Researcher: The surface this binder covers is a stretch of beta strands with the loops and helical segments beside it. It belongs to a DUF1436 domain-containing protein from Alphaproteobacteria, and the design is a 64-residue minibinder.

The target sequence: MSFEKALAQLKAQNARKPKPPAPPPPKERKEATVDAFRHFTHVFSQAVYGAAYGDPKGYTEYLDPSPTNADLGRALRAALAASRFITPDHPEWDAVVRPPTADEIRARENDLKRRAGVKTNKALYNGVGSVAVTLRDGQIELRPLRYLGRGAWEGIRGHEPIRLPESVSDTELGDAVTAAIEISRNS

The starting binder: MSKRVEIKENNFSLPINVDPPENGQPSGLEQFIEDIEEAIKKYPDSPGLKYLLKKLKEVRKKVQ

Backbone model:
Amino acid sequence: MSFEKALAQLKAQNARKPKPPAPPPPKERKEATVDAFRHFTHVFSQAVYGAAYGDPKGYTEYLDPSPTNADLGRALRAALAASRFITPDHPEWDAVVRPPTADEIRARENDLKRRAGVKTNKALYNGVGSVAVTLRDGQIELRPLRYLGRGAWEGIRGHEPIRLPESVSDTELGDAVTAAIEISRNS
Amino acid sequence: MSKRVEIKENNFSLPINVDPPENGQPSGLEQFIEDIEEAIKKYPDSPGLKYLLKKLKEVRKKVQ
Repeated sequence: MSFEKALAQLKAQNARKPKPPAPPPPKERKEATVDAFRHFTHVFSQAVYGAAYGDPKGYTEYLDPSPTNADLGRALRAALAASRFITPDHPEWDAVVRPPTADEIRARENDLKRRAGVKTNKALYNGVGSVAVTLRDGQIELRPLRYLGRGAWEGIRGHEPIRLPESVSDTELGDAVTAAIEISRNS
Repeated sequence: MSKRVEIKENNFSLPINVDPPENGQPSGLEQFIEDIEEAIKKYPDSPGLKYLLKKLKEVRKKVQ
């Protein structure tokens, strides 16, 4: 075998090698959020890669300000079911796994204010609670969040998440979410 | 008991375990940062990976 033929075969082999696998993704999970405004309760699914992101194709529902526990559990379960794990090689990666733009943040807040019938962010967020929700390994984890102002939140120091088996009823799930909302509002 | 940090802005949420390192191994947070830094070598123009890394480093600074 000539050198040139051997070199051509090596180049052909290298050109046909599969690309190296993407780095291992962060572990799969399902994520949803419950934002309890005075005017309505907003339940939505998130896309996931390491963190949770807004999903333009995700599940969104606006419930009564004090929904029944069954309705709240139903809506949250639907949002968790819609949650998507999106990796860097996914065709929607750039559209979904990214920081929101200032215009998108403003548009989202304007839509919330319109639905709430208020004109200011201060009026919208007054008395708000928020609960982050993870489903992984057959367990639902509810994490009440503390409002920092200006649409930002953080975990409540020293607070253990509420954990439930995935198999709980919609009403049991809704009851736990209602309790988590009250923890968030009082933080 | 596990130590957790969570930040949320708009539709973005980052729940993370910040337990300290054990048995000479990097913490979960440090491992997560290393994994994202490695992913950025493969996808250097990804705004999502850069944003995630920025947020992870902000968490690391808060817990140090």

Modeller: Every effect on binding described here comes from a computed score of the interface, and neither the outcomes nor the structures are measured.

Researcher: What does S13F do, in the binder's second strand?

Modeller: The mutant is predicted to bind more tightly and becomes the incumbent, the design that further mutations build on. Serine hydrogen-bonds to target Q46. Phenylalanine gives that up, keeps the backbone bond to target A52, and lies against target A132, R143 and L145. Covering this partly nonpolar patch plausibly helps, though backbone bonds also change elsewhere.

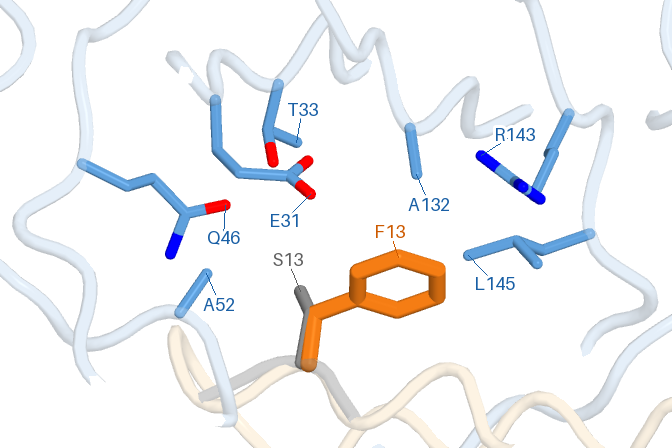
S13F near target Q46, A132, R143 and L145, with the old side chain gray, the new one orange and target residues blue. Throughout, dashed lines are the polar contacts of just the one model drawn; the discussion ignores those that don't recur across predictions.

Researcher: And L52F, in the binder's second helix?

Modeller: It is far inferior by the score. Leucine rests against target G50, and the ring may be too bulky there, but the mutant cannot be placed reliably on the target, so that is a guess.

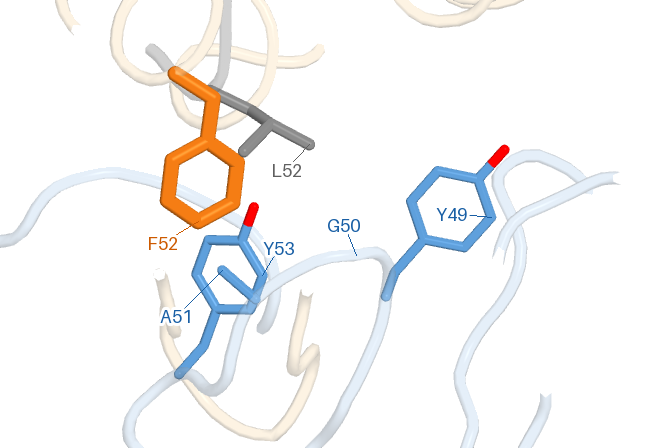
L52F overlaid on the earlier design's pose, near target Y49, G50, A51 and Y53.

Researcher: What about Y51I, next door?

Modeller: Predicted binding is far weaker. Tyrosine lies against target P99, and aromatic rings often pair well with proline. Isoleucine lacks that flat face, although this mutant's placement is too uncertain to confirm the cause.

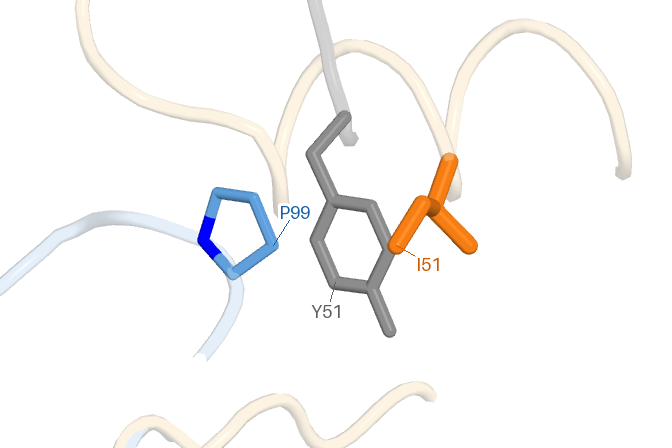
Y51I overlaid on the earlier design's pose, beside target P99.

Researcher: How does I7L fare, in the first strand?

Modeller: The score is about level, so the incumbent stays. Both isomers only graze target W153, leaving little to gain or lose.

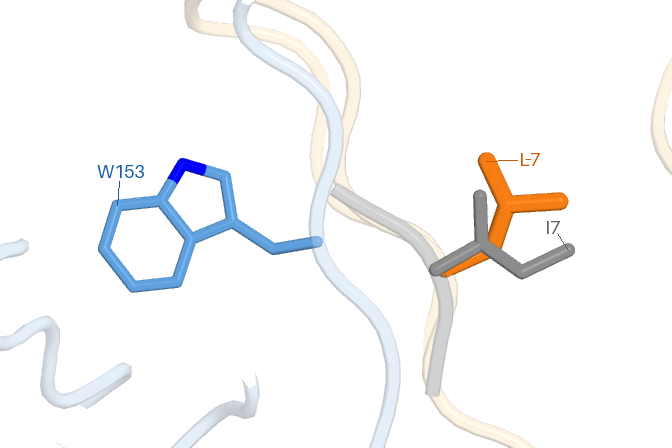
I7L beside target W153.

Researcher: And R4K with I7F, both in that strand?

Modeller: The pair is predicted to bind far more weakly. Arginine forms a salt bridge with target E160 and touches target P161, despite sitting near the positive target R143. Lysine only brushes the area, and phenylalanine still hardly reaches target W153. The lost bridge may matter, but the two mutations are not separated.

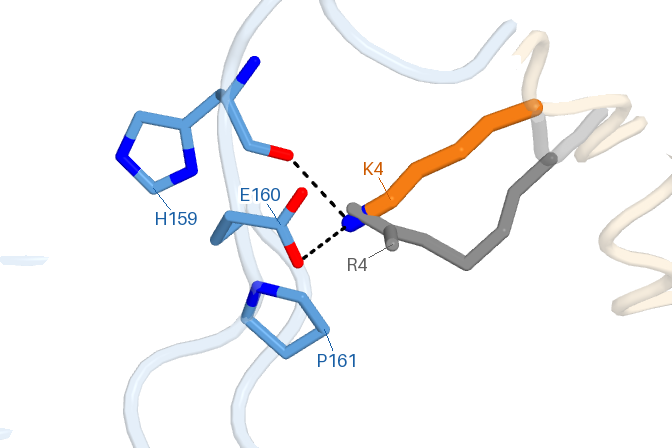
R4K near target H159, E160 and P161.

Researcher: What comes of E22D in a loop, with G28A in the first helix?

Modeller: This mutant is superior by the score, and both mutations carry forward. Neither position holds a steady contact with the target, before or after. Elsewhere, binder F32 gains target P26 and Y49, and binder D35 hydrogen-bonds to that tyrosine, while some other contacts lapse. Alanine favors helices more than glycine does, so it may steady this one, but neither mutation can take the credit alone.

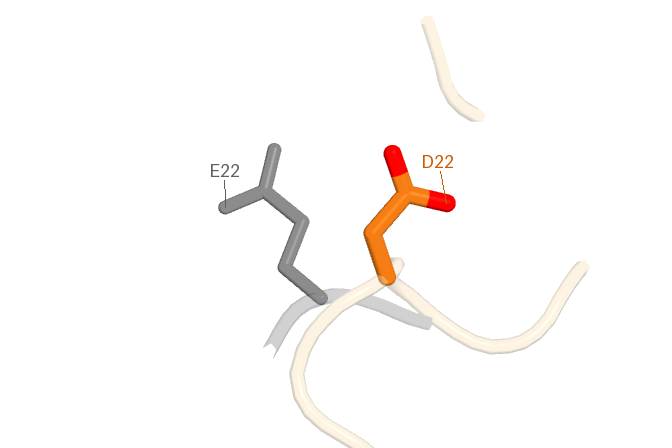
E22D, with no target residue close enough to be drawn.

Researcher: What about reverting with F13S while adding the loop mutation N23D?

Modeller: Modelled binding is far weaker. Serine recovers the bond to target Q46 but leaves target A132 and L145, and binder F32 and D35 lose target Y49. Position 23 makes no lasting contact in either form. Losing the ring is a plausible cause in this design, though N23D could contribute.

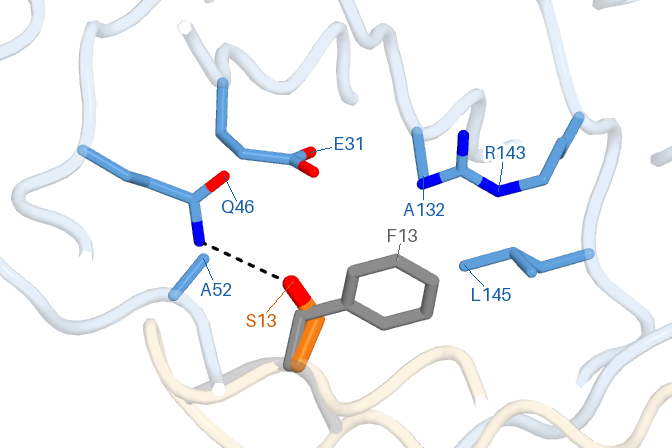
F13S near target Q46, A52, A132 and L145.

Researcher: And A39H, in the first helix?

Modeller: Predicted binding is essentially unchanged, so alanine stays. Alanine touches target P88; histidine keeps that, reaches target W93 and hydrogen-bonds to target Y49. Binder Y43 loses target P88, however, which may offset the gains.

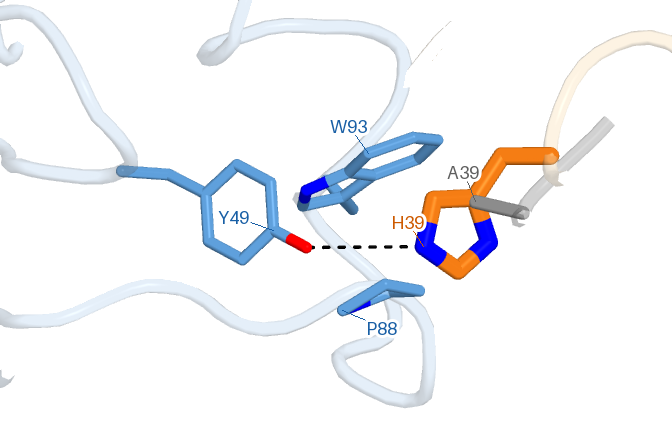
A39H among target Y49, P88 and W93.

Researcher: What do L49F and Y51F do together in the second helix?

Modeller: They make the design far inferior by the score. In the incumbent, leucine nestles against target P88 and W93, while tyrosine lies along target R98 and P99 and hydrogen-bonds to the backbone of target P100. Added bulk at 49 or the missing hydroxyl at 51 could be responsible, but the mutant has no trustworthy pose to inspect.

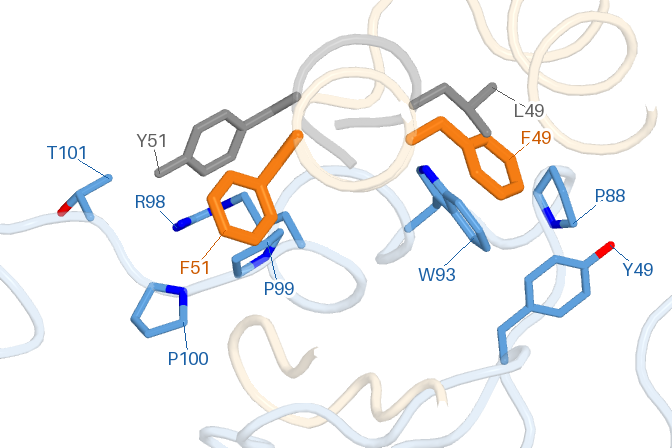
L49F and Y51F overlaid on the earlier design's pose, near target P88, W93, R98, P99 and P100.

Researcher: How about P15D, in the second strand, with N23D?

Modeller: This mutant is predicted to bind more tightly and becomes the incumbent. Proline only skims target R29 and G50, whereas aspartate settles against target R143 and forms a salt bridge. Position 23 still has no steady partner. The charge pairing is the likelier explanation, though this comparison does not isolate it.

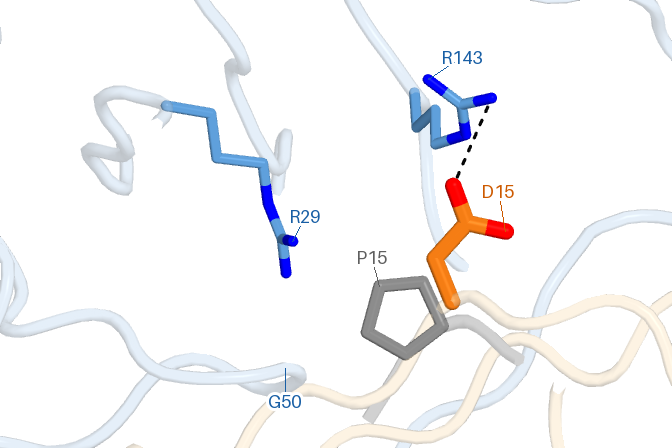
P15D near target R29, G50 and R143.

Researcher: What happens with N10D, in the loop between the strands, plus F13S?

Modeller: The score hardly moves, and neither is kept. Asparagine touches target P100 and I105, and aspartate retains only the proline. Serine again trades target A132 and L145 for Q46. Binder E6 now leans on target R143 and L145, which, with binder D15 present, may make the ring dispensable.

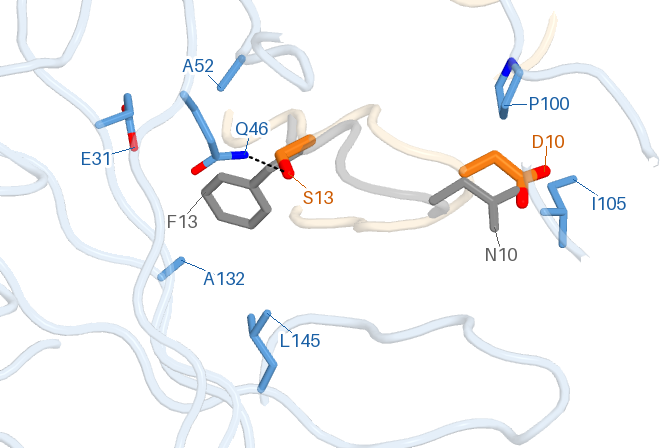
N10D and F13S near target Q46, P100, I105, A132 and L145.

Researcher: And I7L on this incumbent?

Modeller: Predicted binding is again about the same, so isoleucine remains. Leucine grazes target E154 as well as W153, without making a substantial contact.

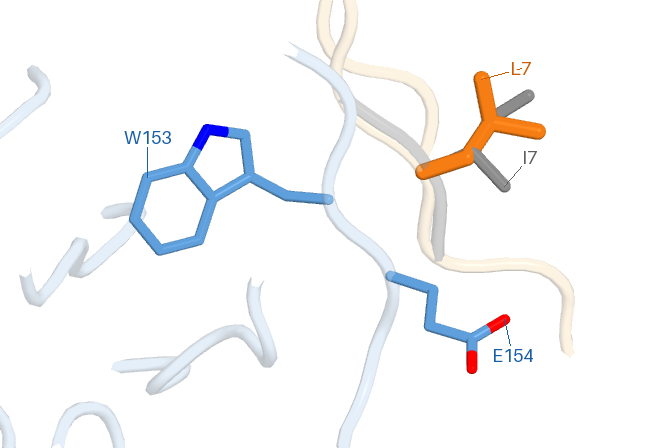
I7L beside target W153 and E154.

Researcher: What about E9H, in the first strand, with F13S?

Modeller: That mutant is predicted to bind far more weakly. Glutamate scarcely reaches target G151, while histidine presses on target A152. Serine keeps the backbone bond to target A52, but loses the ring's contacts without recovering target Q46. The binder shifts, its N11 loses a hydrogen bond to target R108, and its D15 no longer lies snugly against target R143. The pair seems to unsettle how the strands sit.

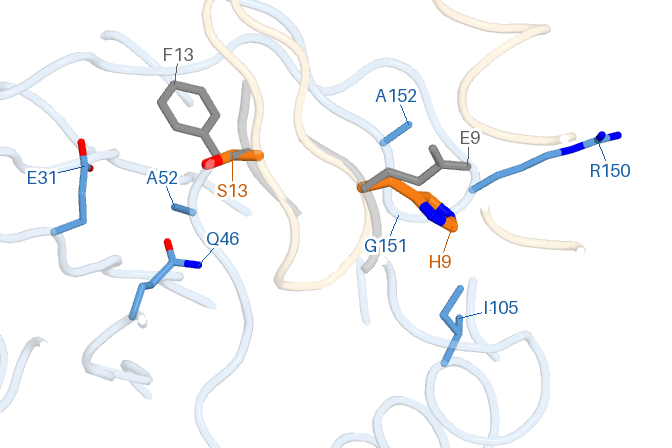
E9H and F13S near target Q46, A52, G151 and A152.

Researcher: And E9H with I7L?

Modeller: It is comparable to the incumbent by the score and is not adopted. Histidine touches target G151 and A152 and hydrogen-bonds to the backbone of target R150, while leucine stays peripheral. So histidine is tolerated in this setting, which retains binder F13, but its extra contacts bring no evident benefit.

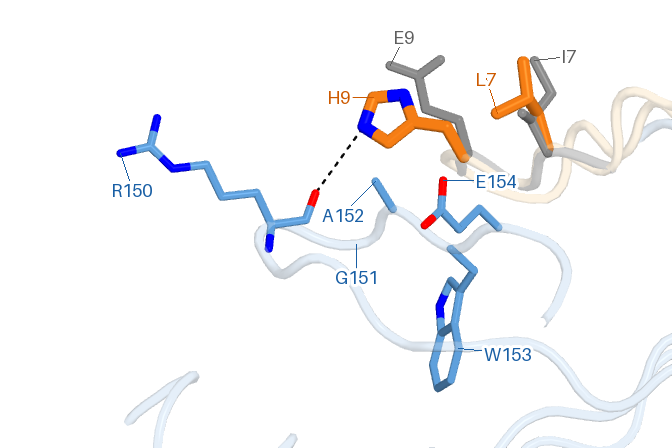
E9H and I7L near target R150, G151, A152, W153 and E154.

Researcher: What does F13S do alone?

Modeller: Computed binding stays about level, and the incumbent keeps phenylalanine. Serine swaps target A132 and L145 for Q46, and binder E6 moves against target R143 and L145. This mutant differs from the much inferior F13S and N23D mutant only by P15D, which suggests that the aspartate compensates for the missing ring. It also implies that E9H is costly when position 13 is serine.

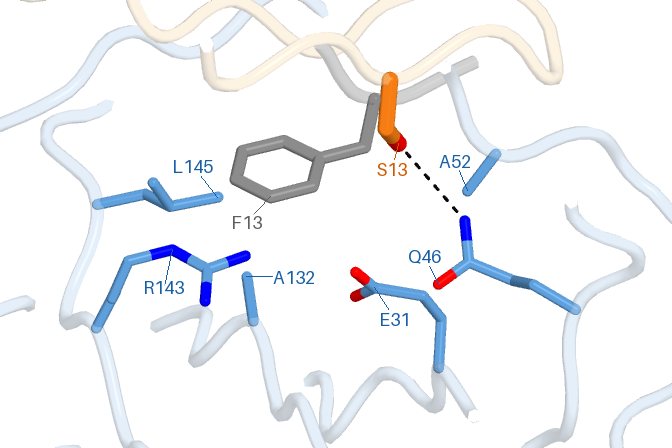
F13S near target Q46, A132, R143 and L145.

Researcher: What about E34L with I36D, in the first helix?

Modeller: The pair is inferior by the score. Glutamate touches target P23, while leucine finds no steady partner. Isoleucine lies against target Y49; aspartate hydrogen-bonds to it instead, and binder D35 loses its own bond to that tyrosine. Putting a charge in a nonpolar contact may be the cost, but either mutation could contribute.

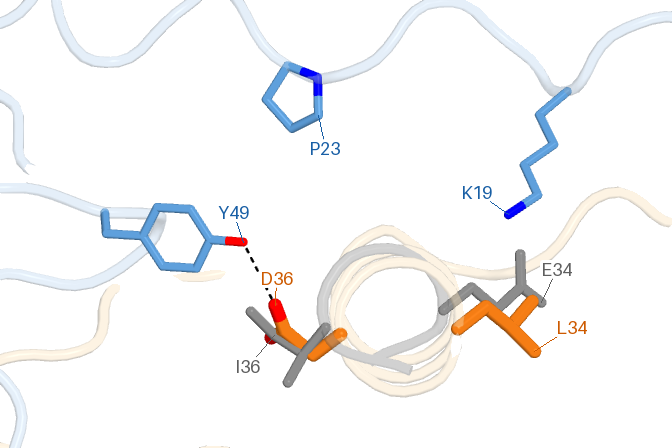
E34L and I36D near target K19, P23 and Y49.

Researcher: Which design is best overall?

Modeller: The incumbent carrying S13F, P15D, E22D, N23D and G28A. It is predicted to bind far more tightly than the start, with a confidently modelled interface.

Its sequence: MSKRVEIKENNFFLDINVDPPDDGQPSALEQFIEDIEEAIKKYPDSPGLKYLLKKLKEVRKKVQ

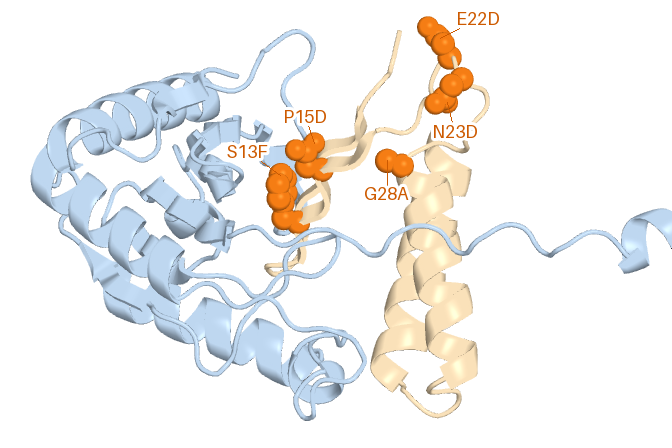
The whole final complex, with the target pale blue, the binder pale orange and side chains that differ from the start as orange spheres.

Researcher: So what does this target want from a binder?

Modeller: The predictions favor strands that bond to the target's backbone, with binder E6, K8 and F13 meeting target G155, W153 and A52. They favor complementary charges too: binder E6 and D15 at target R143, and binder K8 at target D35. Positions 6 and 8 are never varied, so their roles rest on contacts alone. A ring at binder 13, over target A132 and L145, helps without D15 and matters less with it.

On the helical side, they favor nonpolar binder F32 and I36 against target Y49, leucines at binder 49 and 52 by target W93, and tyrosine at binder 51 along target P99. Away from the interface, binder D22 and A28 are favored as a pair.

They disfavor L52F and Y51I, along with the pairs L49F with Y51F, R4K with I7F, E34L with I36D, and E9H with F13S, as well as F13S with N23D when binder D15 is absent. Simply adding contacts, as histidine does at binder 9 or 39, brings no predicted gain.